The target is a DUF2787 domain-containing protein from Gammaproteobacteria, and the sequence used may cover just one domain of it. Its binding site combines a helical face with neighboring strands and loops.

Target sequence: MTIPFAGDFALPVSQALMSILSQELVRSGMVLKGKSSLVFNFRGPDYGLVRGGFHPVEIRLLKRKDRWQFDYVTDFSYQGAEEMAELVKEIDFNFLSEEYYLIRYGQMGPESARELYTMWELNFVSYYQMGVFTVSVAA

The starting design was a 67-residue minibinder with three helices: GLTKEEKKLKKAMAVALANFSFDIDPKEKEALIDAILAHEDEENEELDARVEAFLDRDARRVREFRR

In silico complex, binder last:
């Protein structure tokens, strides 16, 4: 079973990413019928400020008619002093609003966002293929 | 040449990608991140070159992967 994605994305989403989301939907046992939103959470089990590790990633999809679109792809990291560190957005690719955020810089234009997204997605897909994430799916 | 704003963006991109990257020697990754954060607001031609080299390497990898 594959998620019927709309083909018009604000950023250059790869086939690999789409396949990952379909695979995780199947593994979760979630059925698409009756759903209008899906949230995928990718967590490295050992990620922490002191130990480092793989940053949490959240991906939300929205259904429009009979096709699914990306709402956002968001990468998080711990920021701040050790014991007071907070998990915050490090990179936020908001496909729906076309607003792209990068910590330490702010809002990015679409060309810069496209450049960052392609490099980021390659790394994310590679980490997924290595099996580093525990994944959950919610509707 | 790059404007000051463009260099600032490239540095921020490099930090985010280095933190997320698995194919860089861990020691080299930490050294690059530490150098960027320590000199974030300073003019540093050597650092600028390191940032550009890092980003160019990632861009080449992406092009080859997506082909």
């Amino acid at each position: 079973m594959t998620i019927p994605f709309a083909g018009d994305f604000a950023l250059p989403v790869s086939q690999a990413l789409m396949s990952i989301l379909s695979q995780e939907l199947v593994r979760s046992g979630m059925v698409l019928k009756g759903k209008s939103s899906l949230v995928f959470n990718f967590r490295g089990p050992d990620y922490g400020l002191v130990r480092g590790g793989f940053h949490p990633v959240e991906i939300r999809l929205l259904k429009r008619k009979d096709r699914w679109q990306f709402d956002y792809v968001t990468d998080f990291s711990y920021q701040g002093a050790e014991e007071m560190a907070e998990l915050v957005k490090e990179i936020d690719f908001n496909f729906l609003s076309e607003e792209y955020y990068l910590i330490r810089y702010g809002q990015m234009g679409p060309e810069s966002a496209r450049e960052l997204y392609t490099m980021w997605e390659l790394n994310f897909v590679s980490y997924y293929q290595m099996g580093v994430f525990t994944v959950s799916v919610a509707a | 040449g790059l404007t000051k704003e463009e260099k600032k963006l490239k540095k921020a991109m490099a930090v985010a990608l280095a933190n997320f990257s698995f194919d860089i020697d861990p020691k080299e990754k930490e050294a690059l991140i530490d150098a960027i954060l320590a000199h974030e607001d300073e003019e540093n031609e050597e650092l600028d070159a390191r940032v550009e080299a890092f980003l160019d390497r990632d861009a080449r990898r992406v092009r080859e992967f997506r082909r």

Nothing here was measured in the lab; both the structures and the changes in binding were computed. Each step made one edit to the working design, meaning the best variant up to that point.

The first step was K10R, in binder helix 1, and the result was expected to be a stronger binder. Lysine and arginine both formed a salt bridge with target Glu115, though arginine's broad guanidinium group may have met the carboxylate at a better angle. Binder Asn19 also gained a backbone hydrogen bond to target His55. This variant became the working design.

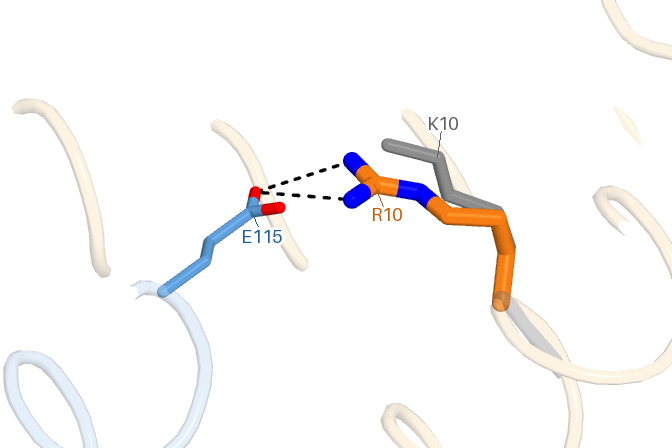
K10R beside target Glu115, with the old side chain in gray, the new one in orange and the target in blue. In every panel, a dashed line is a polar contact in that particular model; the text counts only contacts that most of the models share.

A59Y, in helix 3, left predicted binding about the same and was not kept. Alanine had only grazed target Met119, whereas tyrosine rested against it. Covering more of the methionine from this position apparently added little.

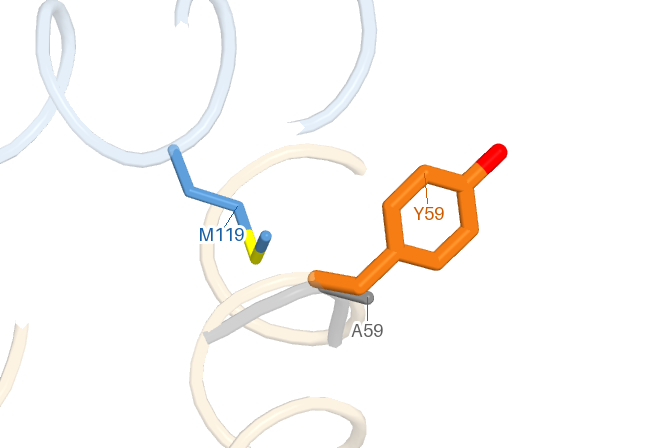
A59Y shown with target Met119.

With F65I, near the end of helix 3, the design was expected to be a comparable binder. Both side chains lay against target Leu122, suggesting that this hydrophobic contact did not require an aromatic ring. The working design kept Phe65.

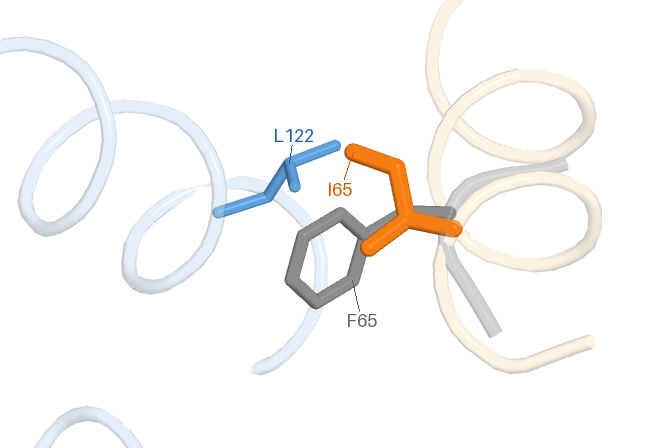
F65I next to target Leu122.

A16N, in helix 1, was expected to give a weaker binder and was dropped. Alanine had sat against target Glu90 and Ile91, and asparagine kept both contacts while adding a hydrogen bond to Glu90. However, binder Met13 lost contact with target Leu102, as did binder Phe20 with target Asp75. The larger side chain probably nudged its neighbors out of place.

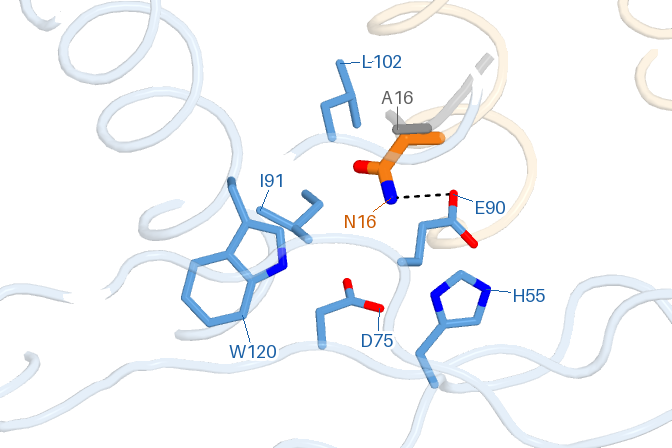
A16N among target residues including Glu90, Ile91 and Leu102.

Next came F20G, at the end of helix 1, which was expected to be a far weaker binder. The phenylalanine ring had nestled among target His55, Val57, Asp75, Trp120, Asn123, Phe124 and Tyr127. Glycine only brushed target Gly53 and His55, and the binder adopted a different pose. Removing the side chain likely removed an anchor, and glycine's flexibility may also have loosened the helix end. The edit was discarded.

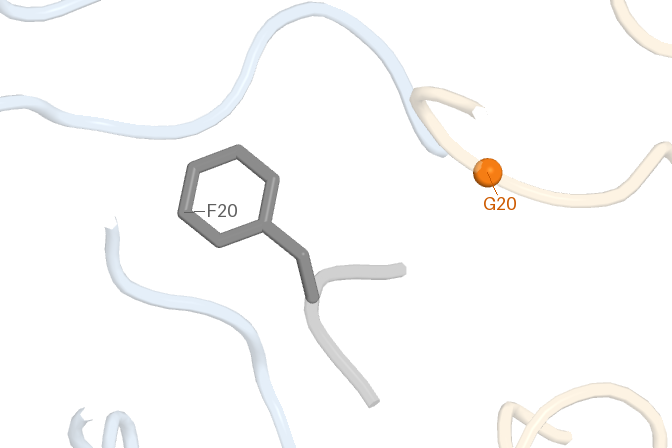
F20G, with the old binder superimposed on the new pose.

The M13I variant was expected to be a weaker binder, so methionine stayed. From helix 1, it had reached target Leu102, Glu115 and Leu116, while isoleucine made only marginal contact with target Leu102, Leu116 and Met119. Both residues are hydrophobic, but isoleucine is shorter and branches close to the backbone, so it probably could not span the same space.

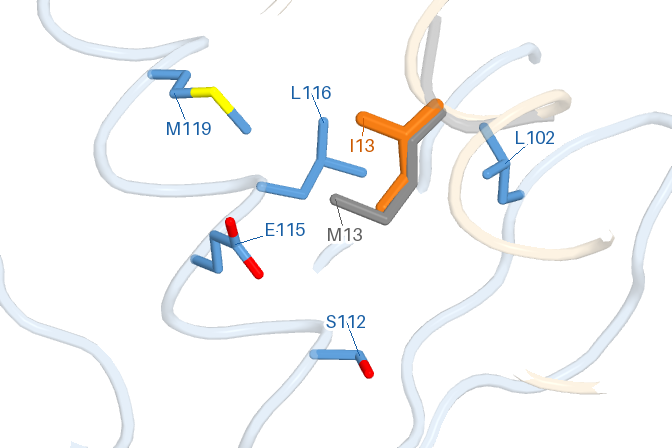
M13I with target Leu102, Ser112, Glu115, Leu116 and Met119.

Back in helix 3, F65M made no appreciable difference to expected binding and was set aside. Methionine preserved the contact with target Leu122, and binder Leu55 settled against target Met119. As with isoleucine, another hydrophobic side chain seemed able to do the ring's job.

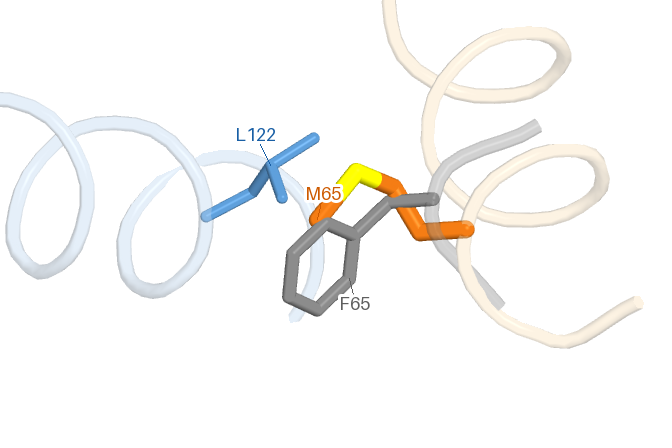
F65M alongside target Leu122.

L37F, in helix 2, was expected to be about as strong a binder as the working design. Phenylalanine leaned on target Arg104 as leucine had. Binder Glu40 lost its salt bridge to that arginine and binder Ala16 lost contact with target Glu90, with no evident net cost. Leucine was retained.

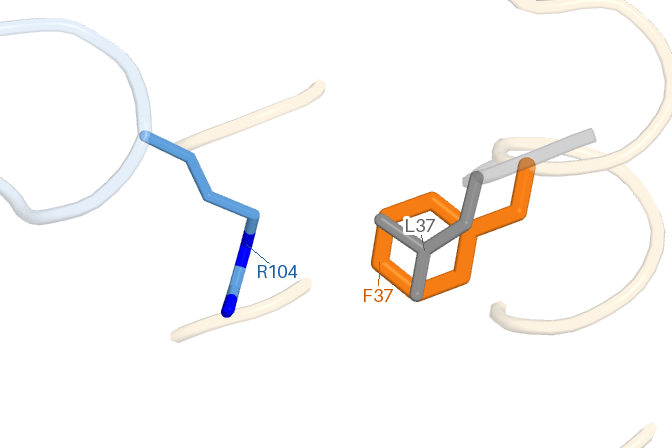
L37F shown with target Arg104.

The next step, A16R in helix 1, was expected to produce a much weaker binder and was rejected. Arginine formed a salt bridge with target Glu90 and touched target Ile103 instead of Ile91, but it also put a positive charge near target Arg104. The pose shifted, separating binder Ala12, Met13 and Phe20 from target Leu102, Glu115 and Asn123, respectively. Binder Glu30 and Asp34 gained salt bridges to target Arg104, and binder Phe65 met target Phe54. Bulk and charge repulsion plausibly displaced the helix at a cost these new contacts could not repay.

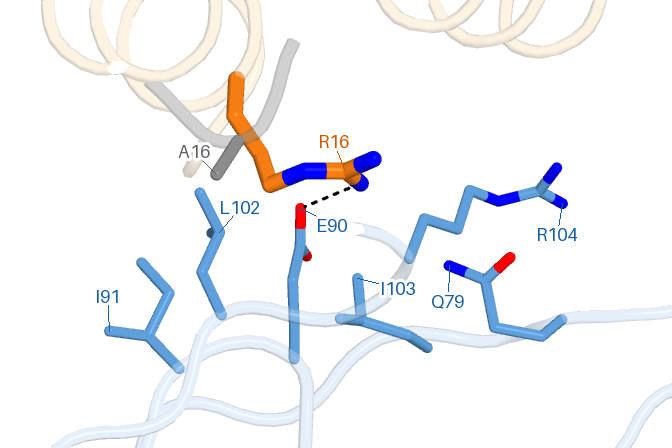
A16R among target residues including Glu90, Ile103 and Arg104.

A weaker binder was the expectation for E5F, near the start of helix 1. Glutamate had both lain against target Tyr105 and hydrogen-bonded to it, whereas phenylalanine, which cannot make that bond, hardly reached the tyrosine. The salt bridge from binder Glu40 to target Arg104 also disappeared. The tyrosine seemed to prefer a polar partner here, and the binder kept Glu5.

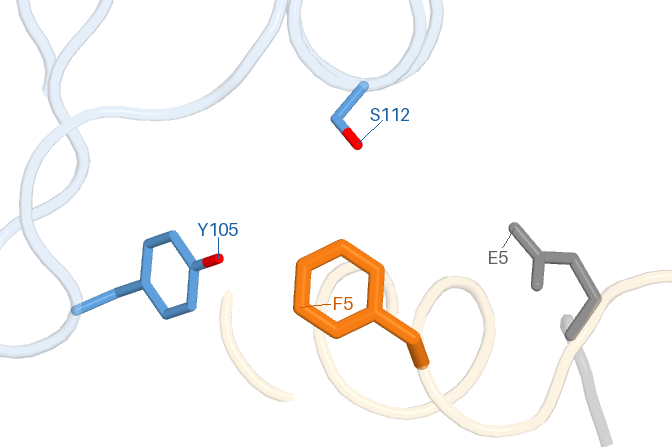
E5F near target Tyr105 and Ser112, with the old binder overlaid on the new pose.

L55V, in helix 3, was expected to be a weaker binder and was not carried forward. Valine actually made fuller contact with target Met119 than leucine had, but binder Ala16 parted from target Glu90 and binder Leu17 from target Trp120. One possibility is that the shorter, beta-branched residue altered how the binder's helices sat together, so a local gain cost contacts on helix 1.

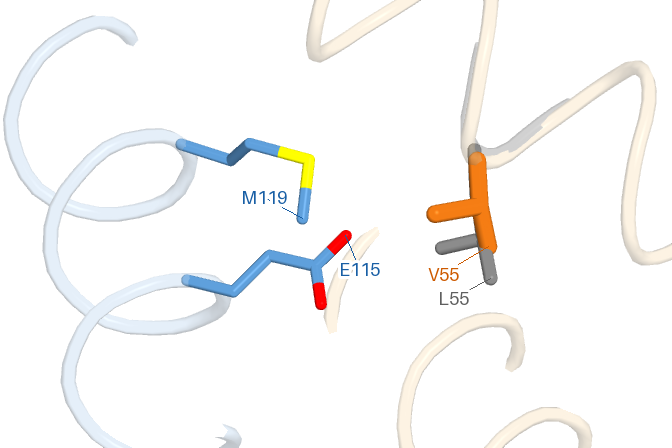
L55V with target Glu115 and Met119.

With L37W, in helix 2, predicted binding was essentially unchanged, and leucine again stayed. Tryptophan rested on target Arg104 just as leucine did, and its much larger ring system found no additional partner.

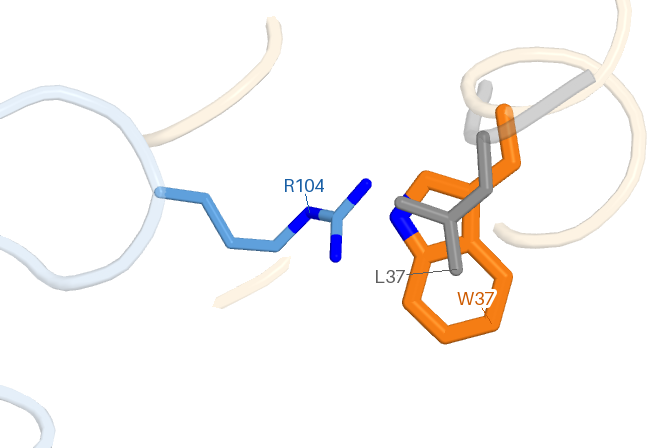
L37W beside target Arg104.

A16S was expected to be a binder of similar strength and was not adopted. Serine kept alanine's contacts from helix 1 to target Glu90 and Ile91 and added a hydrogen bond to Glu90. Target Arg104 traded binder Leu37 and Glu40 for binder Ala12 and Val15. Read alongside asparagine and arginine, this pointed to a size limit: all three made a polar interaction with the glutamate, but only the smallest was tolerated.

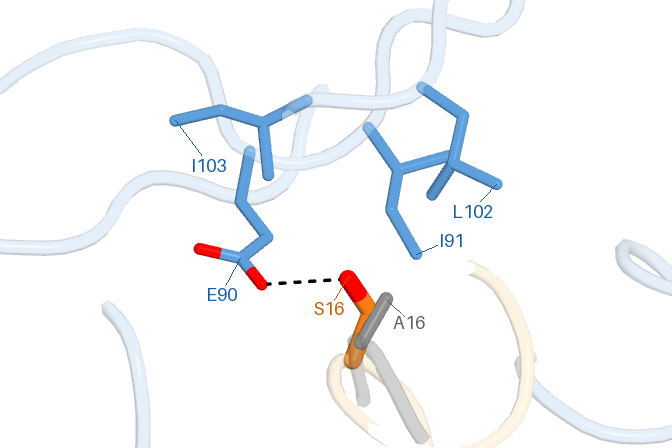
A16S with target Glu90, Ile91, Leu102 and Ile103.

F20Q, at the end of helix 1, was expected to be a stronger binder. Glutamine gave up much of the ring's broad contact but stayed against target Trp120 and Asn123, hydrogen-bonding to Asn123 and to the backbone of Trp120. This pocket has polar groups among its aromatic walls, and an amide may have satisfied them while still filling space that glycine left empty. The edit joined K10R in the working design.

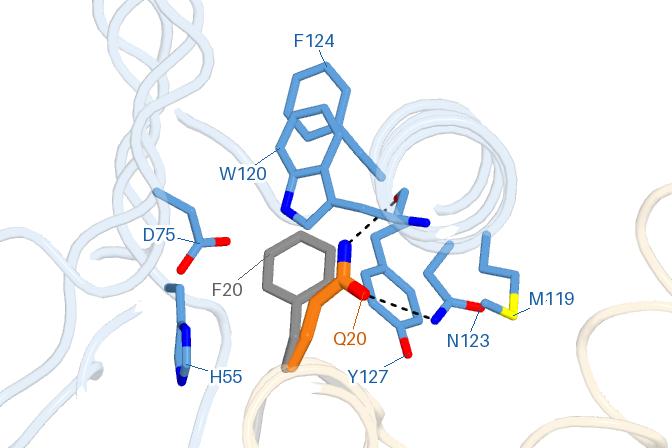
F20Q among target residues including His55, Trp120, Asn123 and Tyr127.

S21P, in the loop after helix 1, was expected to make a far weaker binder and was dropped. Serine had been hydrogen-bonded to target Asn123. The proline variant could not be placed reliably on the target, so its contacts could not be read. Proline lacks both the hydroxyl and the backbone NH, and its rigid ring may have distorted the turn beside binder Gln20.

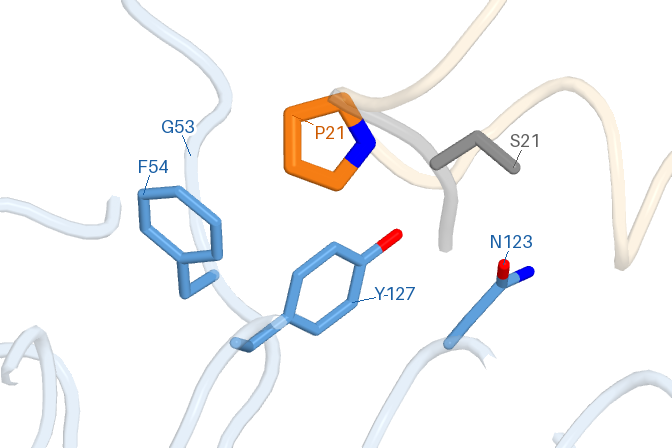
S21P with target Gly53, Phe54, Asn123 and Tyr127.

For L9Y, in helix 1, the prediction was a weaker binder. Tyrosine kept leucine's contacts with target Tyr105 and Met108, reached target Leu102 and Ser112, and hydrogen-bonded to the Ser112 backbone. Elsewhere, binder Glu40 lost its salt bridge to target Arg104, while binder Arg61 and Val62 came away from target Leu122 and Thr118, respectively. Accommodating the ring may have eased helix 3 off the target. The working design kept Leu9.

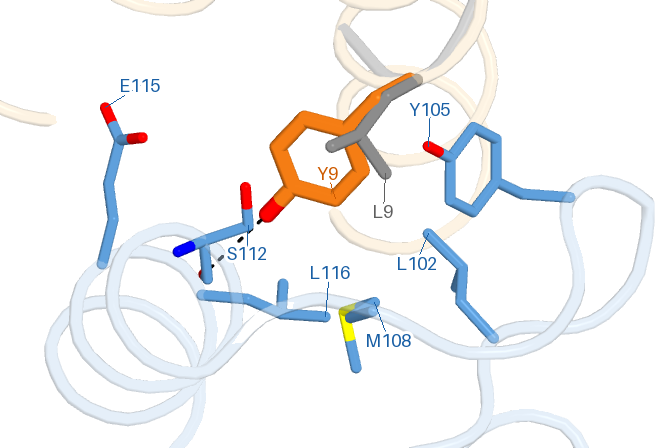
L9Y among target residues including Leu102, Tyr105, Met108 and Ser112.

The F22Q variant, edited in the loop after helix 1, was expected to be a stronger binder. Glutamine preserved phenylalanine's contacts with target Phe54 and Tyr127, including the backbone hydrogen bond to Tyr127. It also touched target Gly53 and hydrogen-bonded to its backbone, while binder Asn19 settled against target His55. The amide likely helped tie the binder's loop to the target's in a way the ring could not. This edit was carried forward.

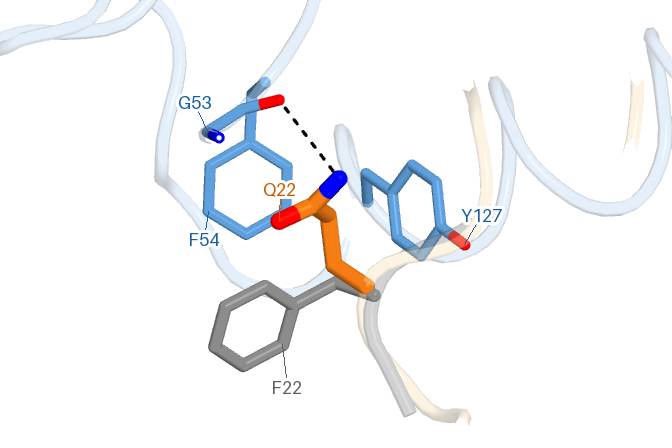
F22Q with target Gly53, Phe54 and Tyr127.

D58M, in helix 3, was expected to yield a stronger binder and entered the working design. Both residues contacted target Met119, but a flexible nonpolar chain is probably a better neighbor for it than a carboxylate, which is costly to shield from water. Binder Ser21 and Asp23 picked up hydrogen bonds to target Asn123 and Tyr127, respectively, which may also have helped. Meanwhile, binder Arg61 lost contact with target Leu122, and binder Arg66 lost its hydrogen bond to the backbone of target Pro12.

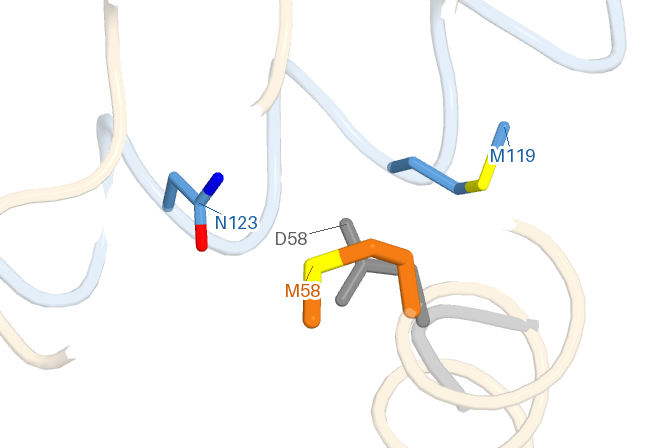
D58M near target Met119 and Asn123.

L37H, in helix 2, was expected to be neither a stronger nor a weaker binder and was not kept. Histidine only skimmed target Arg104, where leucine had made fuller contact, and binder Asn19 no longer rested against target His55. Together with phenylalanine and tryptophan, this suggested that little depended on the side chain at binder position 37.

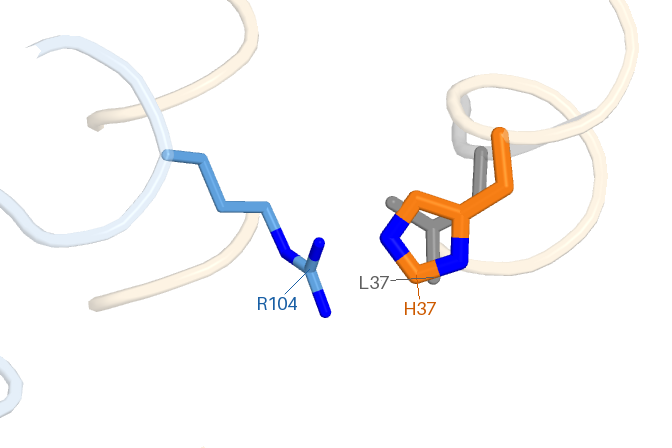
L37H next to target Arg104.

The best design in the series was K10R/F20Q/F22Q/D58M. It was expected to be a far stronger binder than the starting design, and its interface was predicted with confidence.

Final sequence: GLTKEEKKLRKAMAVALANQSQDIDPKEKEALIDAILAHEDEENEELDARVEAFLDRMARRVREFRR

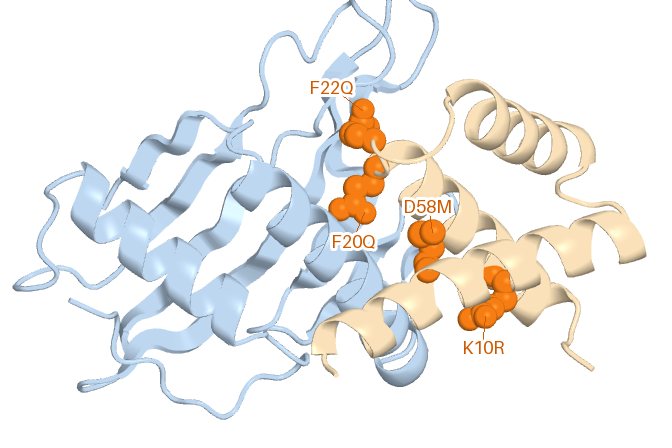
The whole final complex, with the target in pale blue, the binder in pale orange and the side chains that differ from the start as orange spheres.

Overall, the predictions favored an interface carried by binder helix 1 and the loop after it, supported by helix 3. Along helix 1, they preferred glutamate at position 5 to hydrogen-bond with target Tyr105, leucine over tyrosine at 9, and arginine at 10 opposite target Glu115. Binder position 13 suited a long, flexible methionine reaching target Leu102 and Leu116, while position 16 needed something small, such as alanine or serine. Binder Leu17 lay against target Leu116, Met119 and Trp120 but was never varied.

Around the helix end, the predictions favored hydrogen-bonding side chains: glutamine at binder position 20 for target Trp120 and Asn123, serine at 21 for that same asparagine, and glutamine at 22 for the backbone of target Gly53. On helix 3, they preferred methionine at 58 against target Met119 and leucine over valine at 55. Binder position 65 accepted each hydrophobic residue tried, and position 37 was similarly permissive.

The binder edits to avoid, by these predictions, were larger residues at 16, glycine at 20, proline at 21, beta-branched replacements at 13 and 55, and the aromatics tried at 5 and 9. Several of those added a local contact while others were lost further away, so an edit is best judged across the whole interface.